A tryptophan stands out in this site on a YCII-related domain-containing protein from Corynebacterium, the only aromatic residue on a largely helical surface of acidic side chains, small hydrophobic patches and scattered positive charges. The binder is an antibody Fv. All structures and outcomes here come from computation, and no affinity has been measured.

Target sequence: MKYFAVHYQYADESPEIVALRPVHREWLAALGAADQLVGSGPYTDGQGGALIIIRLPETATVSDAEELMDEDPFSREKALEGRSIREWNPVLNVFRSPDEDLN

Starting Fv: VH: EVQLVESGGGLIQPGGSLRLSCVVSGFGFFIPRLSWIRQAPGKGLEWVSVIRFAGFINYADSVKGRFTISRDSSQNTLYLQMNSLRAEDTAVYYCARSGVRREAWGQGTLVTVSS VL: DIQMTQSPSPLSASVGDRVTITCQASQDIRSVLNWYQQKPGKAPKLLIHDASSLQAGVPSRFSGSGSGTDFTFTISSLQPEDIATYYCQQDSFRTVTFGGGTKVEIK

The predicted pose of the binder on its target:
Amino acid sequence: MKYFAVHYQYADESPEIVALRPVHREWLAALGAADQLVGSGPYTDGQGGALIIIRLPETATVSDAEELMDEDPFSREKALEGRSIREWNPVLNVFRSPDEDLN
Amino acid sequence: EVQLVESGGGLIQPGGSLRLSCVVSGFGFFIPRLSWIRQAPGKGLEWVSVIRFAGFINYADSVKGRFTISRDSSQNTLYLQMNSLRAEDTAVYYCARSGVRREAWGQGTLVTVSS
Amino acid sequence: DIQMTQSPSPLSASVGDRVTITCQASQDIRSVLNWYQQKPGKAPKLLIHDASSLQAGVPSRFSGSGSGTDFTFTISSLQPEDIATYYCQQDSFRTVTFGGGTKVEIK
């Protein structure tokens, strides 16, 4: 698996982000069901934005990750002030469901 | 090199049913969004339906309740089940991979709904 | 569904003319507006995405502008190969709507 760190930029109190958050979270849950979401959450330092960690097949590129994240309601509705995606290597243990690989 | 090939068009009577297929080839591992768009002879483009990778589906009001979009989870094949067909459904039906990075359209398949 | 109203339709112009096509959305769509070209007998081709961003390989005489509800597509100097029908399209997460199209013809 190849991993990507996705950084979203948006104002903490953005009305567009608040309005879209329910459908954005539905979209993220569907990525989770497709085993493509490792974790997601807003930054809590008052500056807004979020971190999303995704995983794709080993042959994937940043361009593939960009195309996937373009379908996020936040991206579709142009609610983000910015976005950056970087390939990421999970050197230590990553988020896993305990039931997926332990048995 | 992305290719989309529609099939399943033909002549059908009003009230009939028809299933269109779109085989998508030349893709990598991921296809985020697939759409059906139709064009009646001599008329403009009309969006029919979309299916997104996460399984989100939407329909144009004109076909809602009559048409069903679906995707084979193991294949890059898109389907459009069309029921209760009407004369106004007569059109060339295109499948398209909509997206600014890898936008592509098929050549279309003709559906004619006529007595 | 969001309504997209496109004008003029049709349009006749001479080679070298500046051609302007407008598109109006029934509600605020921010910049989520694309422009397509369809030549006779061919599938549509995306020219401009997100109101003003030109697709790779598209000639620089094509441009787009606008946001919210009012959008403009411009061909700065019409060429013979630009004979086509042009469509605006809103492309939100939920729905997709095309404008009625503008057929551009050479006088």

The prefixes H: and L: mark the binder's heavy and light chains, and target residues have no prefix. Numbering runs sequentially along each chain.

## Trial 1: CDR-H1

H:Phe29Ile and H:Arg33Tyr replace a ring lying against Leu56, Pro57 and Asp64 and an arginine paired with Glu71. The variant is expected to be a weaker binder, so the starting design remains the parent sequence. The complex cannot be modelled reliably, which leaves no contacts to explain the result or to single out either mutation.

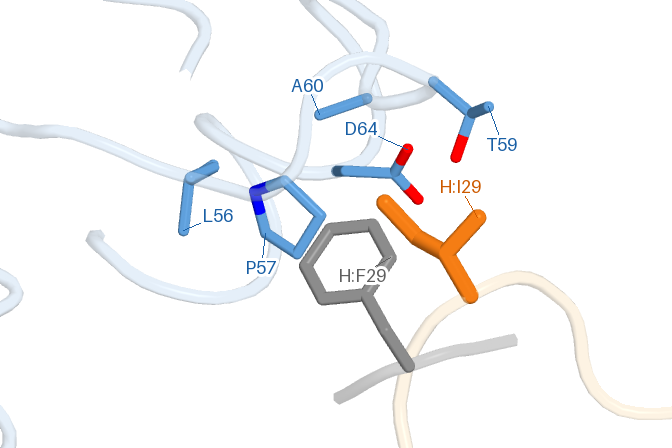
H:Phe29Ile near Leu56, Pro57 and Asp64, with the old side chain gray, the new one orange and target residues blue. Dashes in these pictures mark polar contacts in a single prediction; a bond that most other predictions lack is treated as absent in the text.

## Trial 2: A proline and two charges

H:Pro32Val, L:Asp50Thr and L:Arg94Ile come together. The proline rests on Glu67 and Glu71, the aspartate forms a salt bridge with Lys78, and the arginine grazes Val23. The set is predicted to diminish binding and is dropped. L:Thr50 hydrogen-bonds to Lys78 through backbone, while the other new residues contribute little. The lost charge pair may matter, as may a shift that lifts H:Phe56 off Glu26 and Trp27.

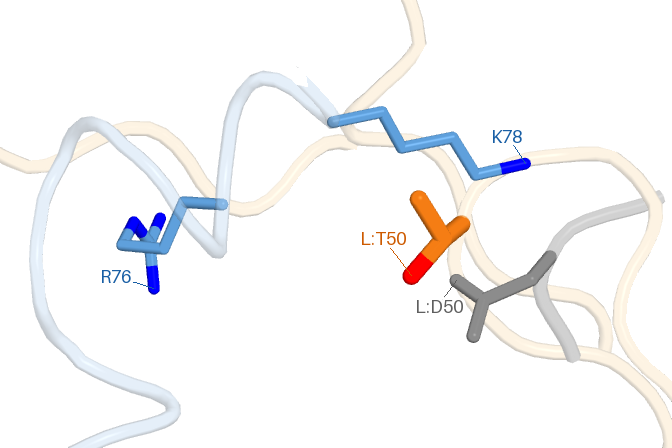
L:Asp50Thr beside Arg76 and Lys78.

## Trial 3: CDR-H1, H2 and L1

This trial combines H:Pro32Ala, at the Glu67 and Glu71 contact, with H:Phe56Gln and L:Arg30Lys. The phenylalanine covers Glu26 and Trp27, and the arginine touches Glu16 and hydrogen-bonds to the Glu77 backbone. The combination is predicted to be harmless but brings no gain, and the parent sequence stays. The Fv moves, leaving H:Ala32 free, H:Gln56 just reaching Ala30 and L:Lys30 against Glu77. New hydrogen bonds from L:Ser31 to Glu77 may offset the lost packing.

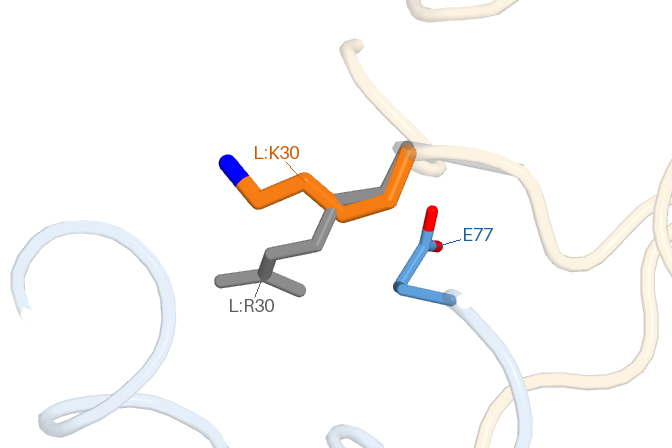
L:Arg30Lys beside Glu77, with the old binder superimposed on the new pose.

## Trial 4: CDR-H2 and L1

H:Phe56Gln and L:Arg30Lys now appear with the proline intact, again replacing the ring on Glu26 and Trp27 and the arginine on Glu16 and Glu77. This design is predicted to bind more tightly and becomes the parent sequence. H:Gln56 hydrogen-bonds to Glu26, while L:Lys30 pairs with Glu16 and bonds to the backbone of Glu77 and Lys78. These polar partners plausibly suit the acidic surface. Comparison with trial 3 suggests that H:Pro32Ala carries a cost in this background.

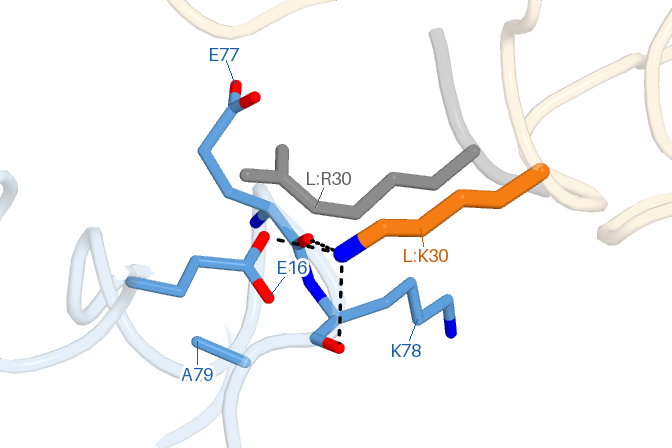
L:Arg30Lys among Glu16, Glu77, Lys78 and Ala79.

## Trial 5: An aromatic in CDR-H3

H:Arg102Phe replaces an arginine that lies against Glu67 and forms a salt bridge with it. The mutation is predicted to be very harmful and is discarded. No dependable pose emerges, but a likely reason is that this acidic helix needs a countercharge, which a phenyl ring cannot supply.

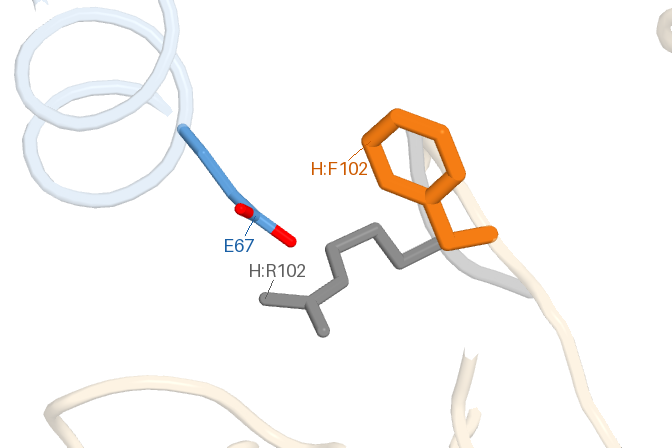
H:Arg102Phe with Glu67.

## Trial 6: Around Glu71

H:Arg33Tyr is paired with H:Ser98Asn. The arginine bridges to Glu71 while sitting close to the like-charged Arg76, and the serine only brushes Glu71. The pair is predicted to diminish binding and is not kept. H:Tyr33 retains the packing and hydrogen-bonds to Arg76, H:Asn98 finds no lasting partner, and H:Arg101 loses its packing against Glu66. The bulky ring may fit poorly, although the asparagine could also be responsible.

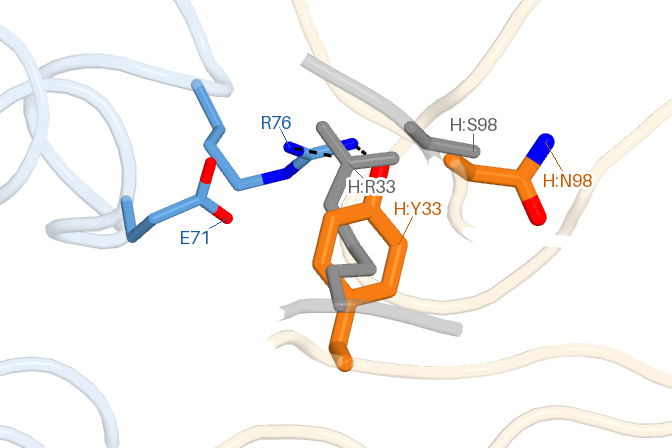
H:Arg33Tyr and H:Ser98Asn near Glu71 and Arg76.

## Trial 7: An acid facing Lys78

L:Val32Asp puts a carboxylate where valine leans on Lys78. The variant is predicted to bind more weakly, so valine stays. The aspartate does form a salt bridge with Lys78, but H:Arg101 loses its packing against Asp70. Stripping water from the new charge probably costs more than the bridge returns.

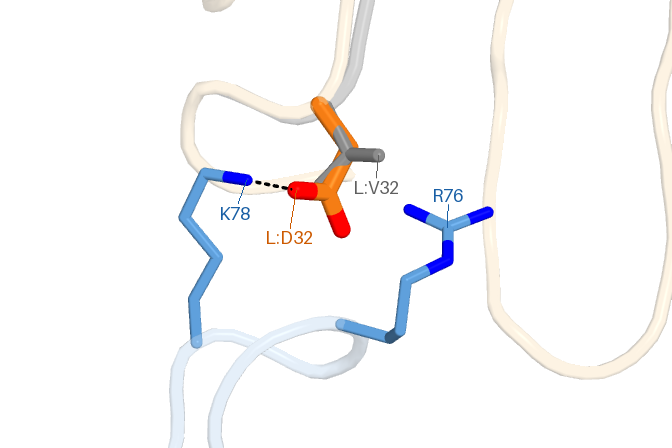
L:Val32Asp next to Arg76 and Lys78.

## Trial 8: Smaller side chains and an arginine

The mutations are H:Pro32Ala, H:Phe53Gly and L:Ser92Arg. In this parent sequence the proline has no stable contact, the phenylalanine sits on Ala30 and Leu31, and the serine skims Arg76 and Glu77. The result is expected to be a stronger binder, and all three carry forward. L:Arg92 forms salt bridges with Glu16 and Glu77, while the two small residues make only glancing contact. The Fv resettles, bringing H:Ile31 onto Asp64 and H:Arg52 onto Glu71. Both the added charge and the freed space may contribute.

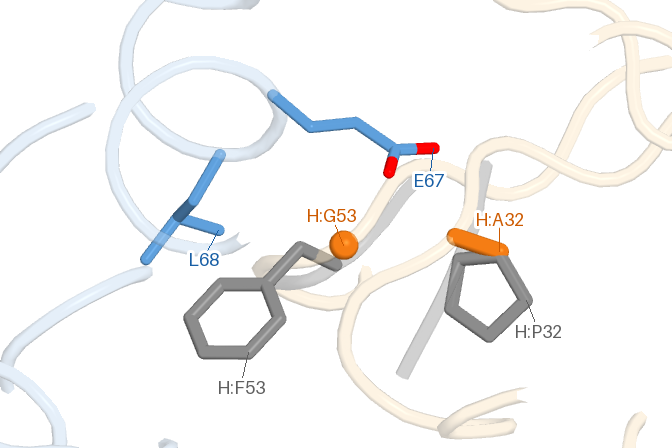
H:Phe53Gly and H:Pro32Ala near Glu67 and Leu68, with the old binder superimposed on the new pose.

## Trial 9: CDR-H2 and L3

H:Gly53Asn and L:Asp91Ser alter residues in marginal contact, the glycine with Gln36 and Leu68 and the aspartate with Arg76. The design is predicted to bind far more weakly and is set aside. H:Asn53 hydrogen-bonds to Trp27 and meets Leu68 and Glu71, while L:Ser91 remains marginal. However, H:Arg52 loses packing against Glu71, and H:Gln56 against Trp27 and Ala30. The asparagine may displace its neighbours, and removing an acid near Arg76 may also hurt.

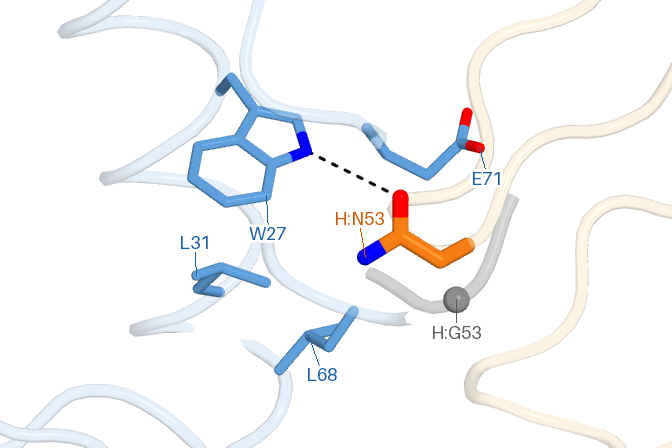
H:Gly53Asn among Trp27, Leu31, Leu68 and Glu71.

## Trial 10: An amide in CDR-H2

H:Arg52Asn removes an arginine that pairs with Glu71 but also lies near Arg76. The mutation is predicted to boost binding and joins the parent sequence. Asparagine still touches Glu71, L:Asp91 gains a backbone hydrogen bond to Arg76, and L:Asp50 settles against Lys78. Relief of repulsion from Arg76 seems to outweigh the lost salt bridge, perhaps because H:Arg33 already offers Glu71 a countercharge.

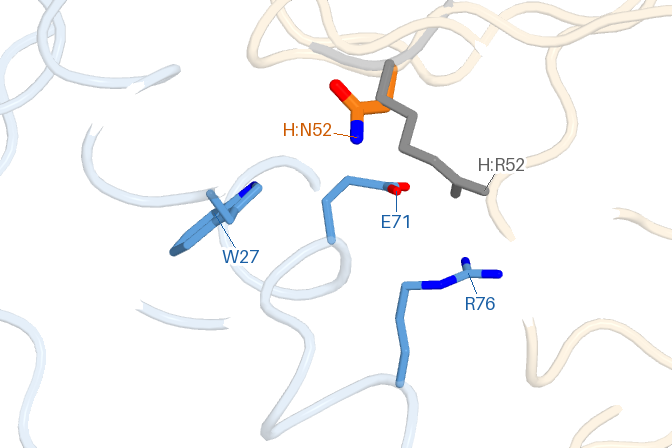
H:Arg52Asn with Trp27, Glu71 and Arg76.

## Trial 11: Branched side chains

H:Ile31Val shortens a residue lying on Asp64, Glu67 and Leu68, and L:Val32Ile lengthens one touching Lys78. Together they are predicted to be helpful, and both are retained. H:Val31 keeps its partners and adds Leu56, L:Ile32 turns to Glu77, and H:Phe30 gains Ala60 and Asp64. A closer fit of shapes is the likely reason, though the credit cannot be divided.

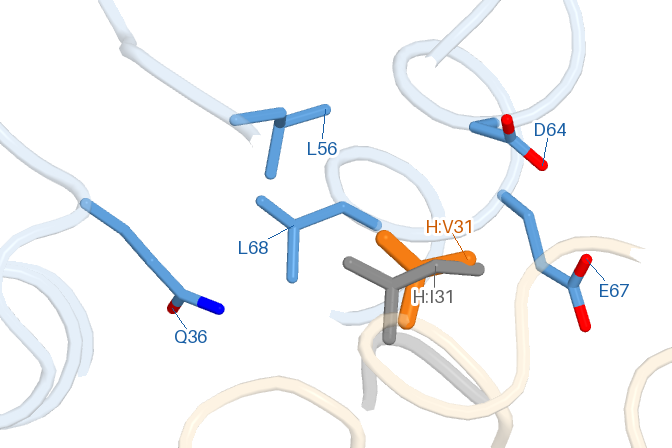
H:Ile31Val against Leu56, Asp64, Glu67 and Leu68.

## Trial 12: The periphery

H:Gly28Leu, H:Asn58Ser and L:Ser31Asp change a glycine that just reaches Asp64 and two residues without consistent contacts. Predicted binding is about the same, and the parent sequence stands. H:Leu28 lies on Ala60 and Asp64, L:Asp31 pairs with Lys78, and H:Ser58 stays free. H:Phe30 meanwhile leaves Leu56, Ala60 and Asp64, so gains and losses may cancel.

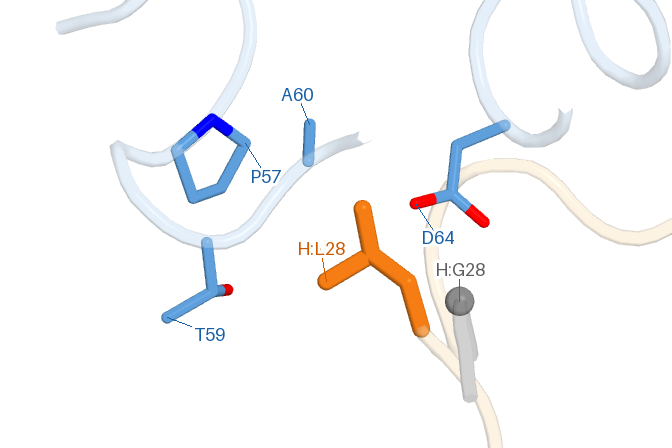
H:Gly28Leu near Pro57, Thr59, Ala60 and Asp64.

## Trial 13: Two basic residues

H:Arg33Leu and L:Lys30Pro replace the arginine paired with Glu71 and the lysine bridging Glu16 and Glu77. The change is predicted to be harmless, with no advantage, and is not adopted. Leucine still rests on Glu71, while proline makes no sustained contact. L:Arg94 switches its salt bridge from Glu26 to Glu71, which may cover for the missing arginine.

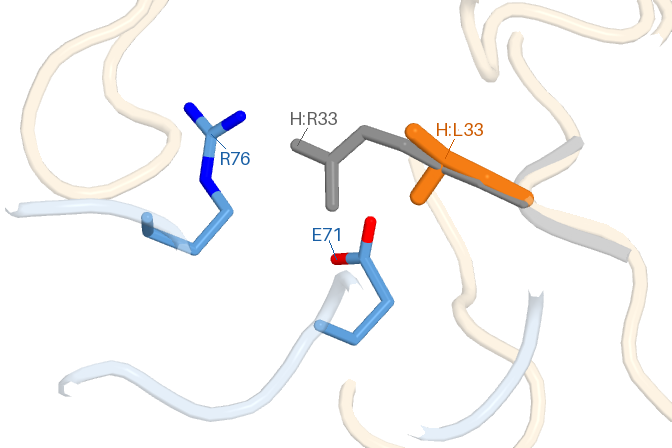
H:Arg33Leu beside Glu71 and Arg76.

## Trial 14: Leucine alone

H:Gly28Leu is now tested by itself, at the glycine bordering Asp64. The variant is expected to bind about as well as the parent sequence, which is kept. Leucine again takes up Ala60 and Asp64 as H:Phe30 gives them up, suggesting that the two side chains compete for one patch.

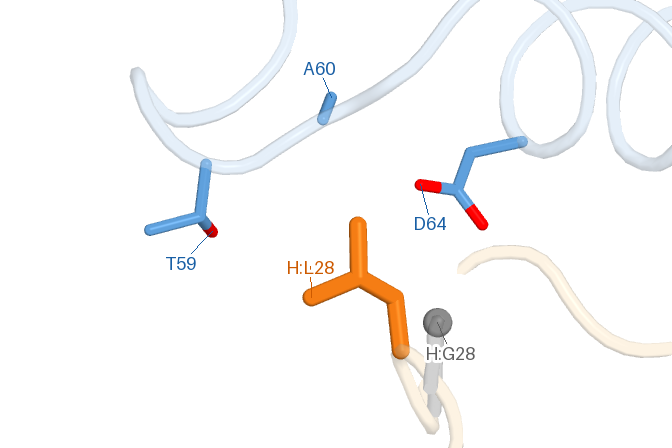
H:Gly28Leu with Thr59, Ala60 and Asp64.

## Trial 15: CDR-H1 and L3

H:Gly28Tyr, H:Val31Leu and L:Arg92Asn replace the glycine near Asp64, the valine nestled among Leu56, Asp64, Glu67 and Leu68, and the arginine paired with Glu77. The set is predicted to be harmful and is dropped. H:Tyr28 hydrogen-bonds to Thr59 and covers Pro57 and Asp64, but H:Phe30 loses much of its packing. H:Leu31 no longer reaches Glu67 or Leu68, and L:Asn92 hardly meets the target. Any of these losses could account for the outcome.

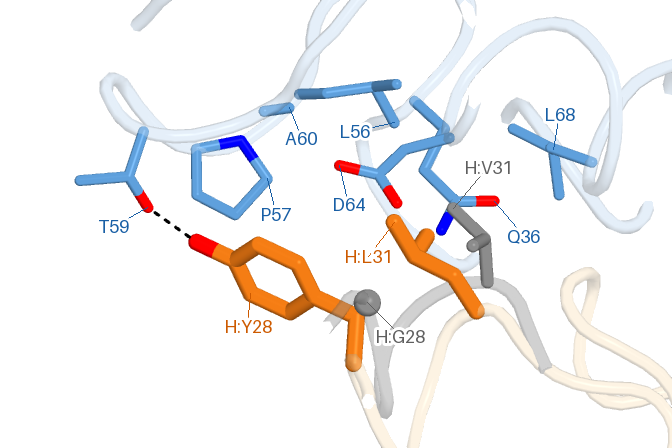
H:Val31Leu and H:Gly28Tyr with Leu56, Pro57, Thr59, Asp64 and Leu68.

## Trial 16: Two rings

H:Ala54Tyr and L:Ile32His enlarge an alanine on Ala30 and Leu31 and swap out the isoleucine on Glu77. This variant is expected to be a weaker binder and is not retained. Tyrosine spreads across the surface and hydrogen-bonds to Trp27, and histidine bonds to Arg76 and Glu77. Yet H:Arg33 and H:Asn52 lose packing against Glu71, and H:Gln56 against Trp27, so the rings appear to gain contacts at the expense of existing ones.

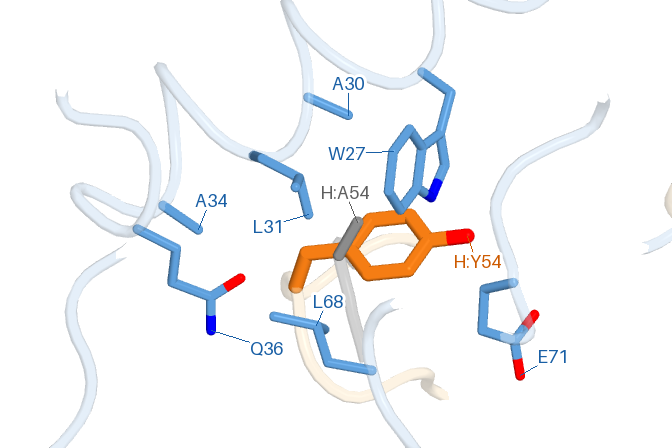
H:Ala54Tyr among Trp27, Ala30, Leu31, Leu68 and Glu71.

## Trial 17: CDR-H3 and L1

H:Arg101His and L:Lys30Asn replace an arginine bridging Glu66 and Asp70 and the lysine bridging Glu16 and Glu77. The pair is predicted to leave binding essentially unchanged, and the parent sequence stays. Histidine has no regular partner, while asparagine hydrogen-bonds to Glu77, including its backbone. The contacts do not explain why losing these salt bridges costs so little.

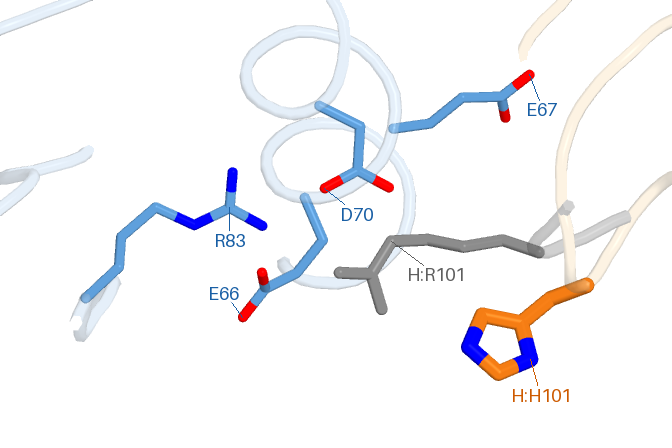
H:Arg101His near Glu66, Glu67, Asp70 and Arg83.

## The resulting design

The best design is the one from trial 11, which is expected to be a far stronger binder than the start and has a confidently modelled interface. It carries H:Ile31Val, H:Pro32Ala, H:Arg52Asn, H:Phe53Gly, H:Phe56Gln, L:Arg30Lys, L:Val32Ile and L:Ser92Arg.

Final Fv: VH: EVQLVESGGGLIQPGGSLRLSCVVSGFGFFVARLSWIRQAPGKGLEWVSVINGAGQINYADSVKGRFTISRDSSQNTLYLQMNSLRAEDTAVYYCARSGVRREAWGQGTLVTVSS VL: DIQMTQSPSPLSASVGDRVTITCQASQDIKSILNWYQQKPGKAPKLLIHDASSLQAGVPSRFSGSGSGTDFTFTISSLQPEDIATYYCQQDRFRTVTFGGGTKVEIK

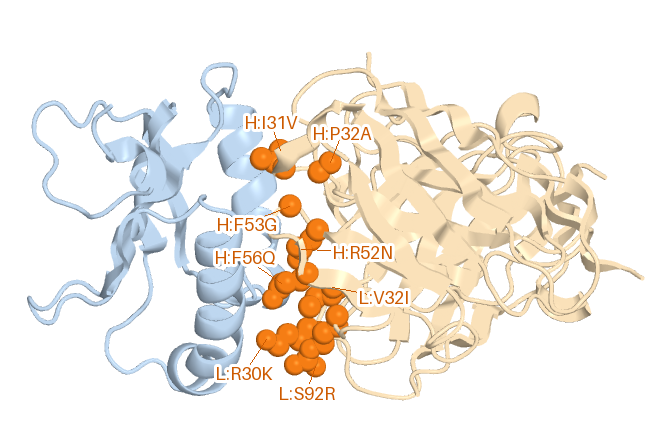
The whole complex, with the target pale blue, the binder pale orange and side chains that differ from the start as orange spheres.

## What this target wants

The predictions favor positive charge facing Asp64 and Glu67, most clearly at H:Arg102, with H:Arg97 also pairing with Glu67. Where Glu71 adjoins Arg76, they prefer neutral H:Asn52 to another arginine. L:Lys30 and L:Arg92 suit the region of Glu16 and Glu77, while L:Asp50 and L:Asp91 match Lys78 and Arg76, although none was tested alone. The charges of H:Arg33, H:Arg101 and L:Lys30 appear replaceable.

For packing, the models favor hydrophobic H:Phe30 and H:Val31 around Leu56 and Asp64, small residues at H:Gly53 and H:Ala54, H:Gln56 beside Trp27, and an aliphatic side chain such as L:Ile32 by Glu77. They disfavor an acid at that light-chain position, phenylalanine in place of H:Arg102, and added bulk that dislodges neighbouring contacts.